A histidine on a short helix marks this site on a cysteine-rich CPCC domain-containing protein from Bacillota. It shares the surface with hydrophobic strand residues and with side chains of both charges.

The target sequence: MKKYRCLCCGNLTLATRAEYDICPVCFWEDDAYLMLDGDEMRFLYYEQKPLPEDLLNLHSGANHGLTLKEGQQNYKAFGACEKEMIPHVRKPKPFEKS

The starting binder, an antibody Fv: VH: QVQLQESGPGLVKPSETLSLTCTVSGFDIGDYYWHWVRQAPGKGLEWLGVILPSESTSYNTPFTSRLTISVDTSKNQFSLKLSSVTAADTAVYYCARFRGRGTDHWGQGTLVTVSS VL: EIVLTQSPDFQSVTPKEKVTITCRASQSVGTSLHWYQQKPDQSPKLLIKHASILESGIPSRFSGSGSGTDFTLTINSLEAEDAATYYCQQPSIFGPTFGQGTKLEIK

A model of the two together, with the target as the first chain:
């Protein structure tokens, strides 16, 4: 089964793109508005590094107003997209890492 | 093809523990979020709780003292135990997958009767 | 807890009719509201997600609308196979709740 990278933590954890799946590693919800412009993909799904700065600074309603950049910083700092989710995350599996 | 299948005893005596297992095929259970939901005869759907890929759990408030949900990743199964049952716990019990802000796959359901 | 109240509880309908079922939430849920169909002796099946998005494989005669606290499921030109109980749900990973259900029967 094809997996998609979570934009927050970078691990191959998502079954689909932009359908509000929650990453089990960092708990980031894969918000459709960050990836769509109307009914079309706003940006191509990326394995690219780095992501565009204007994508990183969009506020995600699905993630309580966090920007993707804030989520990434939180993951780096304490292993989850936001503090409240620390009890609910897990470490990435070997095949989920890049 | 994804399938969820509930199993366990169909009859439980009052005051005893109701125990059910959901067997999952088609997915790695450790990648998703799993609900238990029940439905008393002729009544609506009632959410019981969730188990996460981290094995963390969260339970509906009325059940916090009686409900345990657990997972066995080696068997690709998750389980429900509900202690101190009464006739009010008679219901069809469903396991379900949570994804995309909903429960997109449901088991067939299993009736558990608590005989008084 | 977010309470969902459906109306009507029961409706006897003629094939080909338009059917409307409503769901009211006790507080705003935005567009986070799903509809399920449950036929006798079957498990629930997801019909509509996020208030208005039709799940794959669901006939186009089903549609959903609404936001905030007031939501509607519509069946245009009812078919006999649509006899079922319909539930709305506010989805949440921690504490989803369901409406009490609306039973549709065919005359």
């Amino acid at each position: 089964m094809k997996k998609y990278r979570c934009l927050c933590c970078g691990n191959l954890t998502l079954a689909t793109r932009a359908e509000y799946d929650i990453c089990p590693v960092c708990f980031w919800e894969d918000d459709a508005y960050l990836m769509l412009d109307g009914d079309e993909m706003r940006f191509l799904y990326y394995e690219q590094k780095p992501l565009p700065e204007d994508l990183l600074n969009l506020h995600s309603g699905a993630n309580h107003g966090l920007t993707l950049k804030e989520g990434q910083q939180n993951y780096k700092a304490f292993g989850a997209c936001e503090k409240e989710m620390i009890p609910h995350v897990r470490k990435p599996k070997p095949f989920e890492k890049s | 093809q994804v399938q969820l299948q509930e199993s366990g005893p169909g009859l439980v005596k009052p005051s005893e523990t109701l125990s059910l297992t959901c067997t999952v095929s088609g997915f790695d259970i450790g990648d998703y979020y799993w609900h238990w939901v029940r439905q008393a005869p002729g009544k609506g759907l009632e959410w019981l709780g969730v188990i996460l890929p981290s094995e963390s759990t969260s339970y509906n408030t009325p059940f916090t003292s009686r409900l345990t949900i657990s997972v066995d990743t080696s068997k690709n199964q998750f389980s429900l135990k509900l202690s101190s049952v009464t006739a009010a716990d008679t219901a069809v019990y469903y396991c379900a997958r949570f994804r995309g802000r909903g429960t997109d796959h449901w088991g067939q359901g299993t009736l558990v009767t608590v005989s008084s | 807890e977010i309470v969902l109240t459906q109306s009507p509880d029961f409706q006897s309908v003629t094939p080909k009719e338009k059917v409307t079922i409503t769901c009211r939430a006790s507080q705003s849920v935005g567009t986070s509201l799903h509809w399920y169909q449950q036929k006798p002796d079957q498990s629930p099946k997801l019909l509509i997600k996020h208030a208005s998005i039709l799940e794959s494989g669901i006939p186009s005669r089903f549609s959903g609308s609404g936001s905030g606290t007031d939501f509607t499921l519509t069946i245009n030109s009812l078919e006999a196979e649509d006899a079922a109980t319909y539930y709305c749900q506010q989805p949440s990973i921690f504490g989803p709740t369901f409406g009490q259900g609306t039973k549709l029967e065919i005359k």

Binder residues carry HC (heavy chain) or LC (light chain) and are numbered sequentially along each chain. Unprefixed residues, like that histidine, His88, belong to the target. Every structure and binding effect here is computed rather than measured. Each round edits the best design so far, called the reference.

## Round 1: HC CDR2 and CDR3

HC Leu52 rests against Phe27 and His88, while HC Gly102 and HC Thr103 make no lasting contact. Does HC L52F/G102A/T103Y improve binding?

Yes, predicted binding rises sharply, and this becomes the reference. HC Phe52 meets Met85 and His88, and HC Tyr33 and HC Ser54 gain hydrogen bonds to the target backbone. A ring may fit the helix better, though the other edits, still out of contact, could help indirectly.

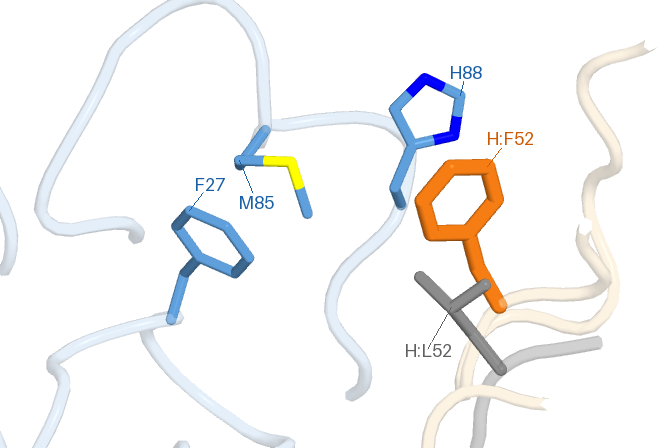
HC L52F beside Phe27, Met85 and His88, with the old side chain gray, the new one orange and target residues blue. In every panel, a dashed line is a polar contact in that particular model; some don't hold up in repeat predictions, and the text doesn't count them.

## Round 2: The CDR3 arginines

HC Arg99 hydrogen-bonds to Thr16 and forms a salt bridge with Asp21, while HC Arg101 pairs with Glu29. Should I prioritize HC R99H/R101Y?

No, predicted binding falls steeply. No reliable pose emerges, plausibly because both acids lose their positive partners.

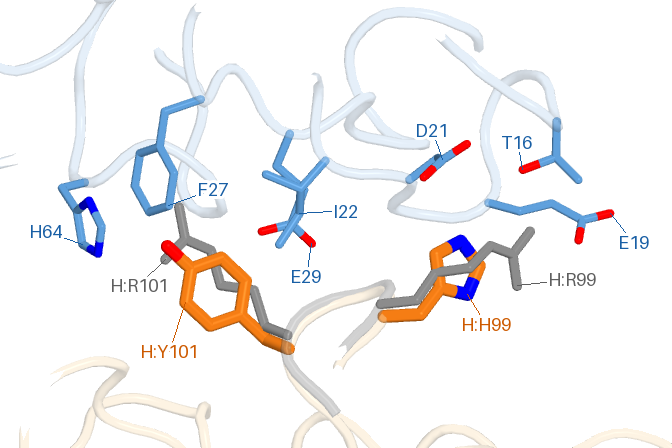
HC R99H/R101Y with nearby target residues, including Thr16, Asp21 and Glu29.

## Round 3: Around the rim

HC Tyr32 grazes Ala15 and Asp21, HC Ser58 has no steady partner, and LC Ile53 leans on Tyr20. Does HC Y32Q/S58A with LC I53T hurt binding?

No, predicted binding is essentially unchanged, and the reference stays. None of the new residues holds a contact, suggesting the old ones were dispensable.

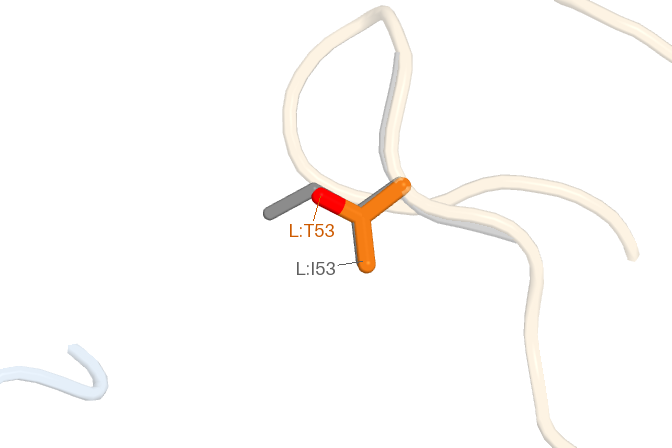
LC I53T, with the old binder overlaid on the new pose.

## Round 4: Rings and a charge

HC Tyr33 lies against Ile22 and Phe27 and bonds to the Cys23 backbone. HC Phe52 touches Met85 and His88, HC Arg101 pairs with Glu29, and LC Ser92 is unengaged. Does HC Y33N/F52I/R101K with LC S92M improve binding?

No, modelled binding is much worse. HC Lys101 keeps the salt bridge and HC Ile52 reaches Phe27 and His88, but HC Asn33 loses contact. The missing rings are the likelier cause.

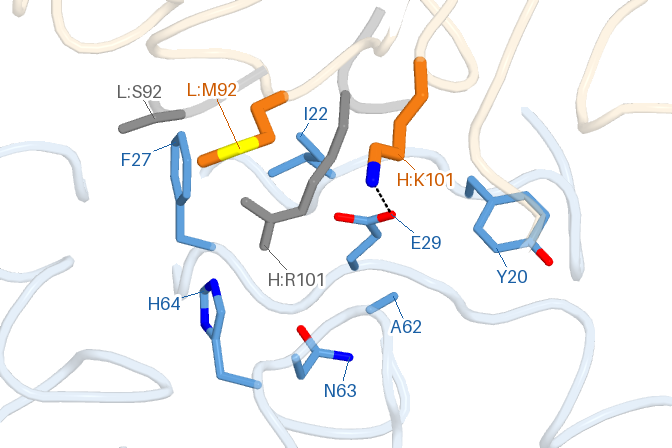
HC R101K and LC S92M with target residues including Tyr20, Ile22 and Glu29.

## Round 5: HC Tyr33 and CDR2

Alongside HC Tyr33 and HC Phe52, HC Pro53 touches Pro24 and Arg90, and HC Ser54 bonds to the backbone of Pro87 and His88. Is HC Y33H/F52L/P53A/S54T worth prioritizing?

No, expected binding drops sharply. The pose shifts, HC His33 only brushes Ile22 and HC Ala53 disengages, although HC Thr54 still bonds to His88. The smaller side chains probably cover the hydrophobic patch poorly.

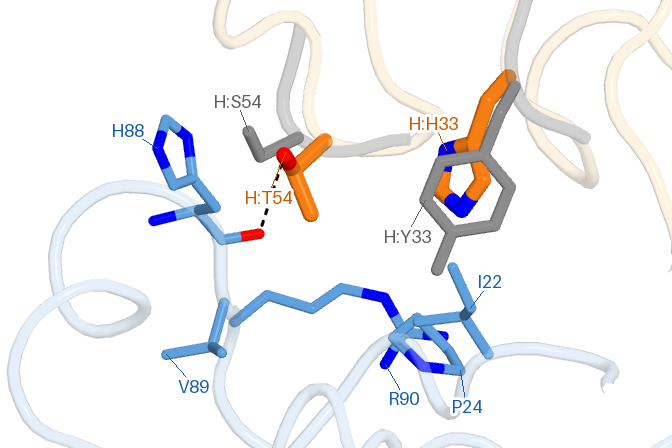
HC Y33H/S54T near Ile22, Pro24, His88, Val89 and Arg90, with the old binder overlaid on the new pose.

## Round 6: Phenylalanines and a proline

HC Phe52 sits on Met85 and His88, and HC Phe98 on Ile22, while LC Pro96 has no steady contact. Does HC F52L/F98Y with LC P96L hurt binding?

Yes, the predicted loss is large. HC Leu52 contacts Phe27 and His88, and HC Tyr98 leaves Ile22. Weaker packing could be responsible, as could an indirect effect of LC Leu96.

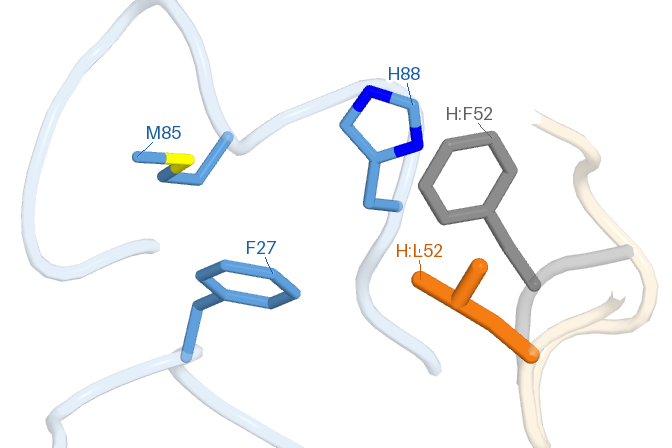
HC F52L beside Phe27, Met85 and His88.

## Round 7: HC CDR1 and LC CDR3

HC Phe27 is unengaged, HC Asp28 pairs with Lys93, and HC Tyr33 covers Ile22 and Phe27. LC Phe94 meets Glu84, Met85 and His88. Does HC F27M/D28K/Y33Q with LC F94M improve binding?

No, computed binding worsens. The salt bridge disappears, and HC Gln33 and LC Met94 only skim the target. Flexible chains seem to be poor substitutes for these rings.

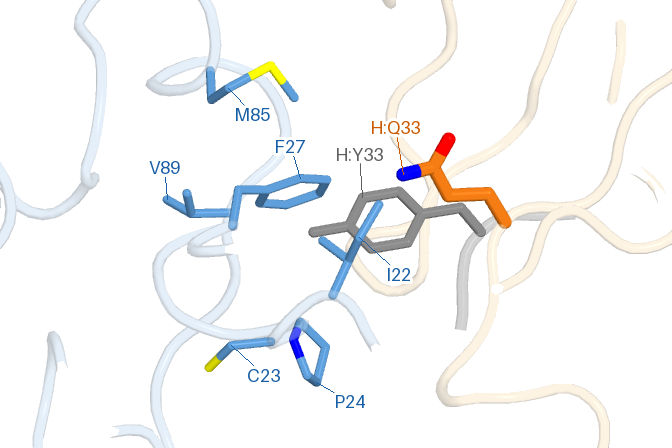
HC Y33Q with target residues including Ile22, Cys23 and Phe27.

## Round 8: Revisiting the first positions

HC Phe52 touches Met85 and His88, whereas HC Ala102, HC Tyr103 and LC Gly30 have no stable partners. Should I prioritize HC F52L/A102S/Y103T with LC G30S?

No, predicted binding falls a long way. HC Leu52 trades Met85 for Phe27, and HC Tyr33 loses its bond to Cys23. This roughly undoes round 1, again without separating the edits.

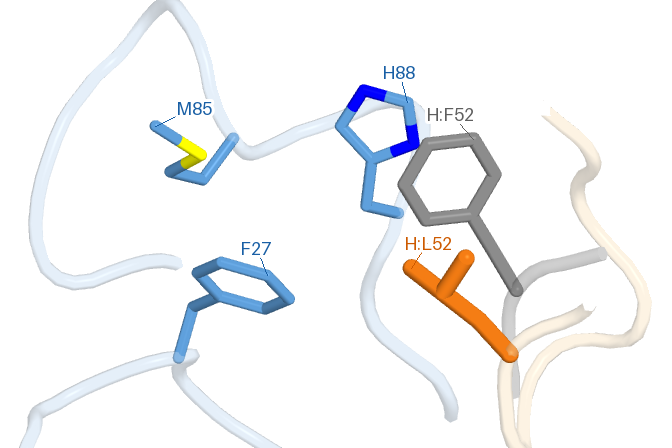
HC F52L with Phe27, Met85 and His88.

## Round 9: Along HC CDR1

HC Asp28 pairs with Lys93 and HC Tyr32 brushes Ala15 and Asp21, while HC Ile29 and LC Ser92 are unengaged. Does HC D28S/I29V/Y32Q with LC S92N hurt binding?

No, it is predicted to help, and this becomes the reference. The new side chains make no lasting contact, but HC Phe52 gains Phe27, the HC Gly100 backbone bonds to Asp21, and HC Tyr33 switches its hydrogen bond to Ile22. The benefit may come from how the loops settle.

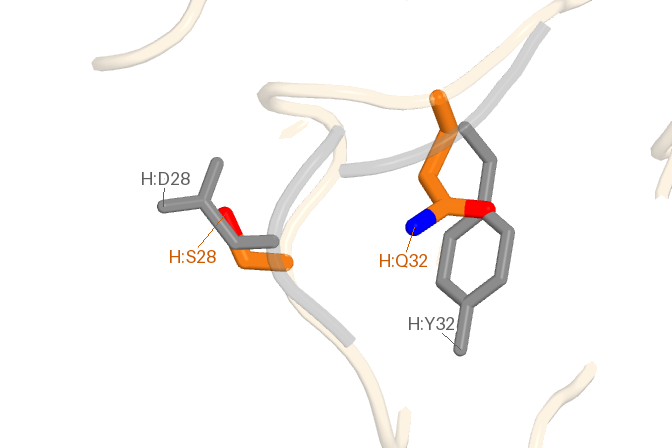
HC D28S/Y32Q, with the old binder overlaid on the new pose.

## Round 10: The hydroxyl groups

HC Tyr33 bonds to Ile22, HC Ser54 to His88, and HC Ser56 to Pro87 and His88. LC Ile93 rests on Phe27. Does HC Y33L/S54F/S56Y with LC I93V improve binding?

No, predicted binding is far worse, and the binder cannot be placed with confidence. Rings may crowd the helix where serines fit, and leucine's side chain cannot hydrogen-bond.

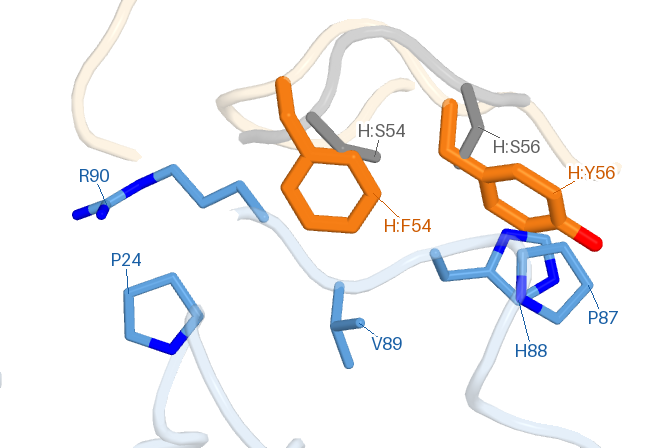
HC S54F/S56Y overlaid on the reference pose, near Pro24, Pro87, His88, Val89 and Arg90.

## Round 11: Across both chains

HC Asp31 pairs with Arg90 and Lys93, and HC Phe52 covers Phe27 and His88. LC Lys49 grazes Glu19, and LC His50 meets Tyr20. Does HC D31E/F52T with LC K49H/H50A deserve priority?

No, modelled binding drops heavily. HC Thr52 keeps only faint contact, and the others let go. Glutamate preserves the charge yet loses the salt bridges, so length may matter too.

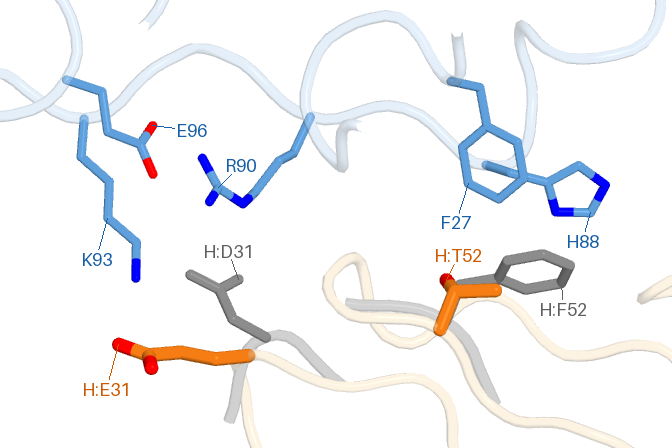
HC D31E/F52T near Phe27, His88, Arg90, Lys93 and Glu96.

## Round 12: A serine and an arginine

HC Ser58 is unengaged, and HC Arg99 pairs with Asp21. Does HC S58A/R99H hurt binding?

Yes, predicted binding weakens. HC His99 merely brushes Thr16 and Asp21, and HC Gly100 loses its hydrogen bond. Since HC S58A was part of the neutral round 3, the lost arginine is the likely cause.

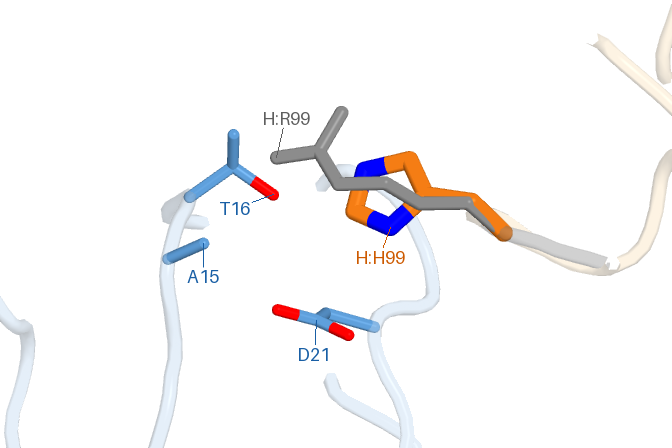
HC R99H near Ala15, Thr16 and Asp21.

## Round 13: Ring for ring

HC Phe98 now only grazes Ile22, while LC His50 lies against Tyr20. Does HC F98Y with LC H50F improve binding?

Yes, predicted binding improves, and both edits join the reference. The new rings keep the same partners, while HC Ser54 gains Val89 and LC Ile93 gains Ile22. A less polar ring may suit Tyr20, though neither edit is tested alone.

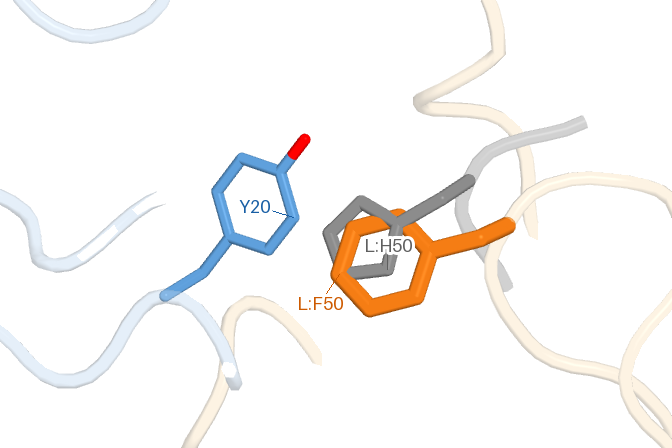
LC H50F beside Tyr20.

## Round 14: Both CDR3 loops

HC Arg101 touches Tyr20 and pairs with Glu29. LC Ile93 covers Ile22 and Phe27, and LC Phe94 spans Phe27, Met85 and His88. Should I prioritize HC R101M with LC I93Y/F94T?

No, expected binding falls sharply. In a shifted pose, LC Tyr93 adds Met85, but HC Met101 moves to His64 and LC Thr94 scarcely reaches His88. The lost salt bridge and ring probably outweigh the new packing.

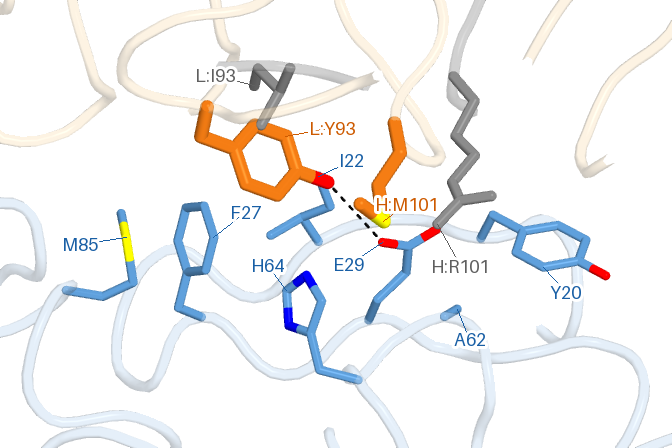
HC R101M and LC I93Y with target residues including Tyr20, Phe27, Glu29, His64 and Met85.

## Round 15: Across the HC loops

HC Asp31 pairs with Arg90 and Lys93, HC Phe52 covers Phe27 and His88, HC Tyr98 grazes Ile22, and HC Gly100 bonds to Asp21. Does HC D31I/F52S/Y98H/G100S hurt binding?

Yes, predicted binding suffers greatly. Without a dependable pose, lost charge pairing and packing are only a plausible explanation.

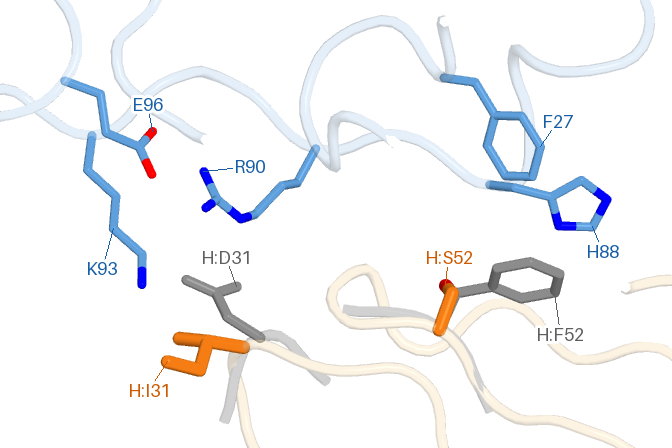
HC D31I/F52S overlaid on the reference pose, near Phe27, His88, Arg90, Lys93 and Glu96.

## What this target wants

The best design combines rounds 1, 9 and 13, giving HC D28S/I29V/Y32Q/L52F/F98Y/G102A/T103Y and LC H50F/S92N. It is predicted to bind far better than the start, with a confidently modelled interface.

Its sequence: VH: QVQLQESGPGLVKPSETLSLTCTVSGFSVGDQYWHWVRQAPGKGLEWLGVIFPSESTSYNTPFTSRLTISVDTSKNQFSLKLSSVTAADTAVYYCARYRGRAYDHWGQGTLVTVSS VL: EIVLTQSPDFQSVTPKEKVTITCRASQSVGTSLHWYQQKPDQSPKLLIKFASILESGIPSRFSGSGSGTDFTLTINSLEAEDAATYYCQQPNIFGPTFGQGTKLEIK

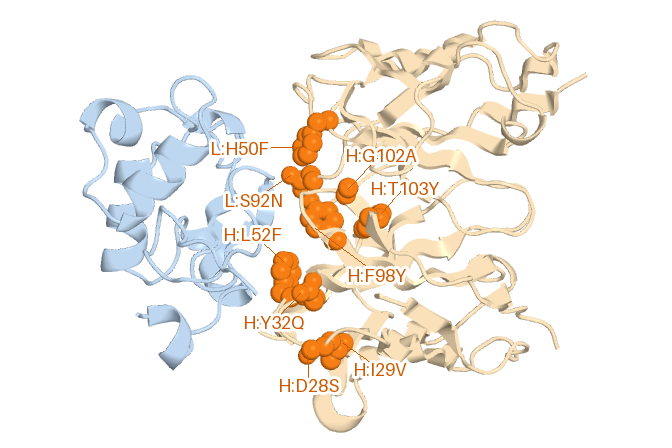
The final complex, with the target pale blue, the binder pale orange and side chains that differ from the start as orange spheres.

The predictions favor aromatic and hydrophobic cover for Ile22, Phe27, Met85 and His88, supplied by HC Tyr33, HC Phe52, LC Ile93 and LC Phe94, with LC Phe50 against Tyr20 and HC Pro53 against Pro24. Beside His88, they favor the small hydrogen-bonding HC Ser54 and HC Ser56. They also favor matched charges: HC Asp31 for Arg90 and Lys93, HC Arg99 for Asp21 (backed by the HC Gly100 backbone), and HC Arg101 for Glu29.

Because the edits come in groups, each preference is an inference. Together they argue against shrinking the central rings, enlarging those serines or neutralizing those charges. Rim positions such as HC 28 and HC 32 appear to leave more room for change.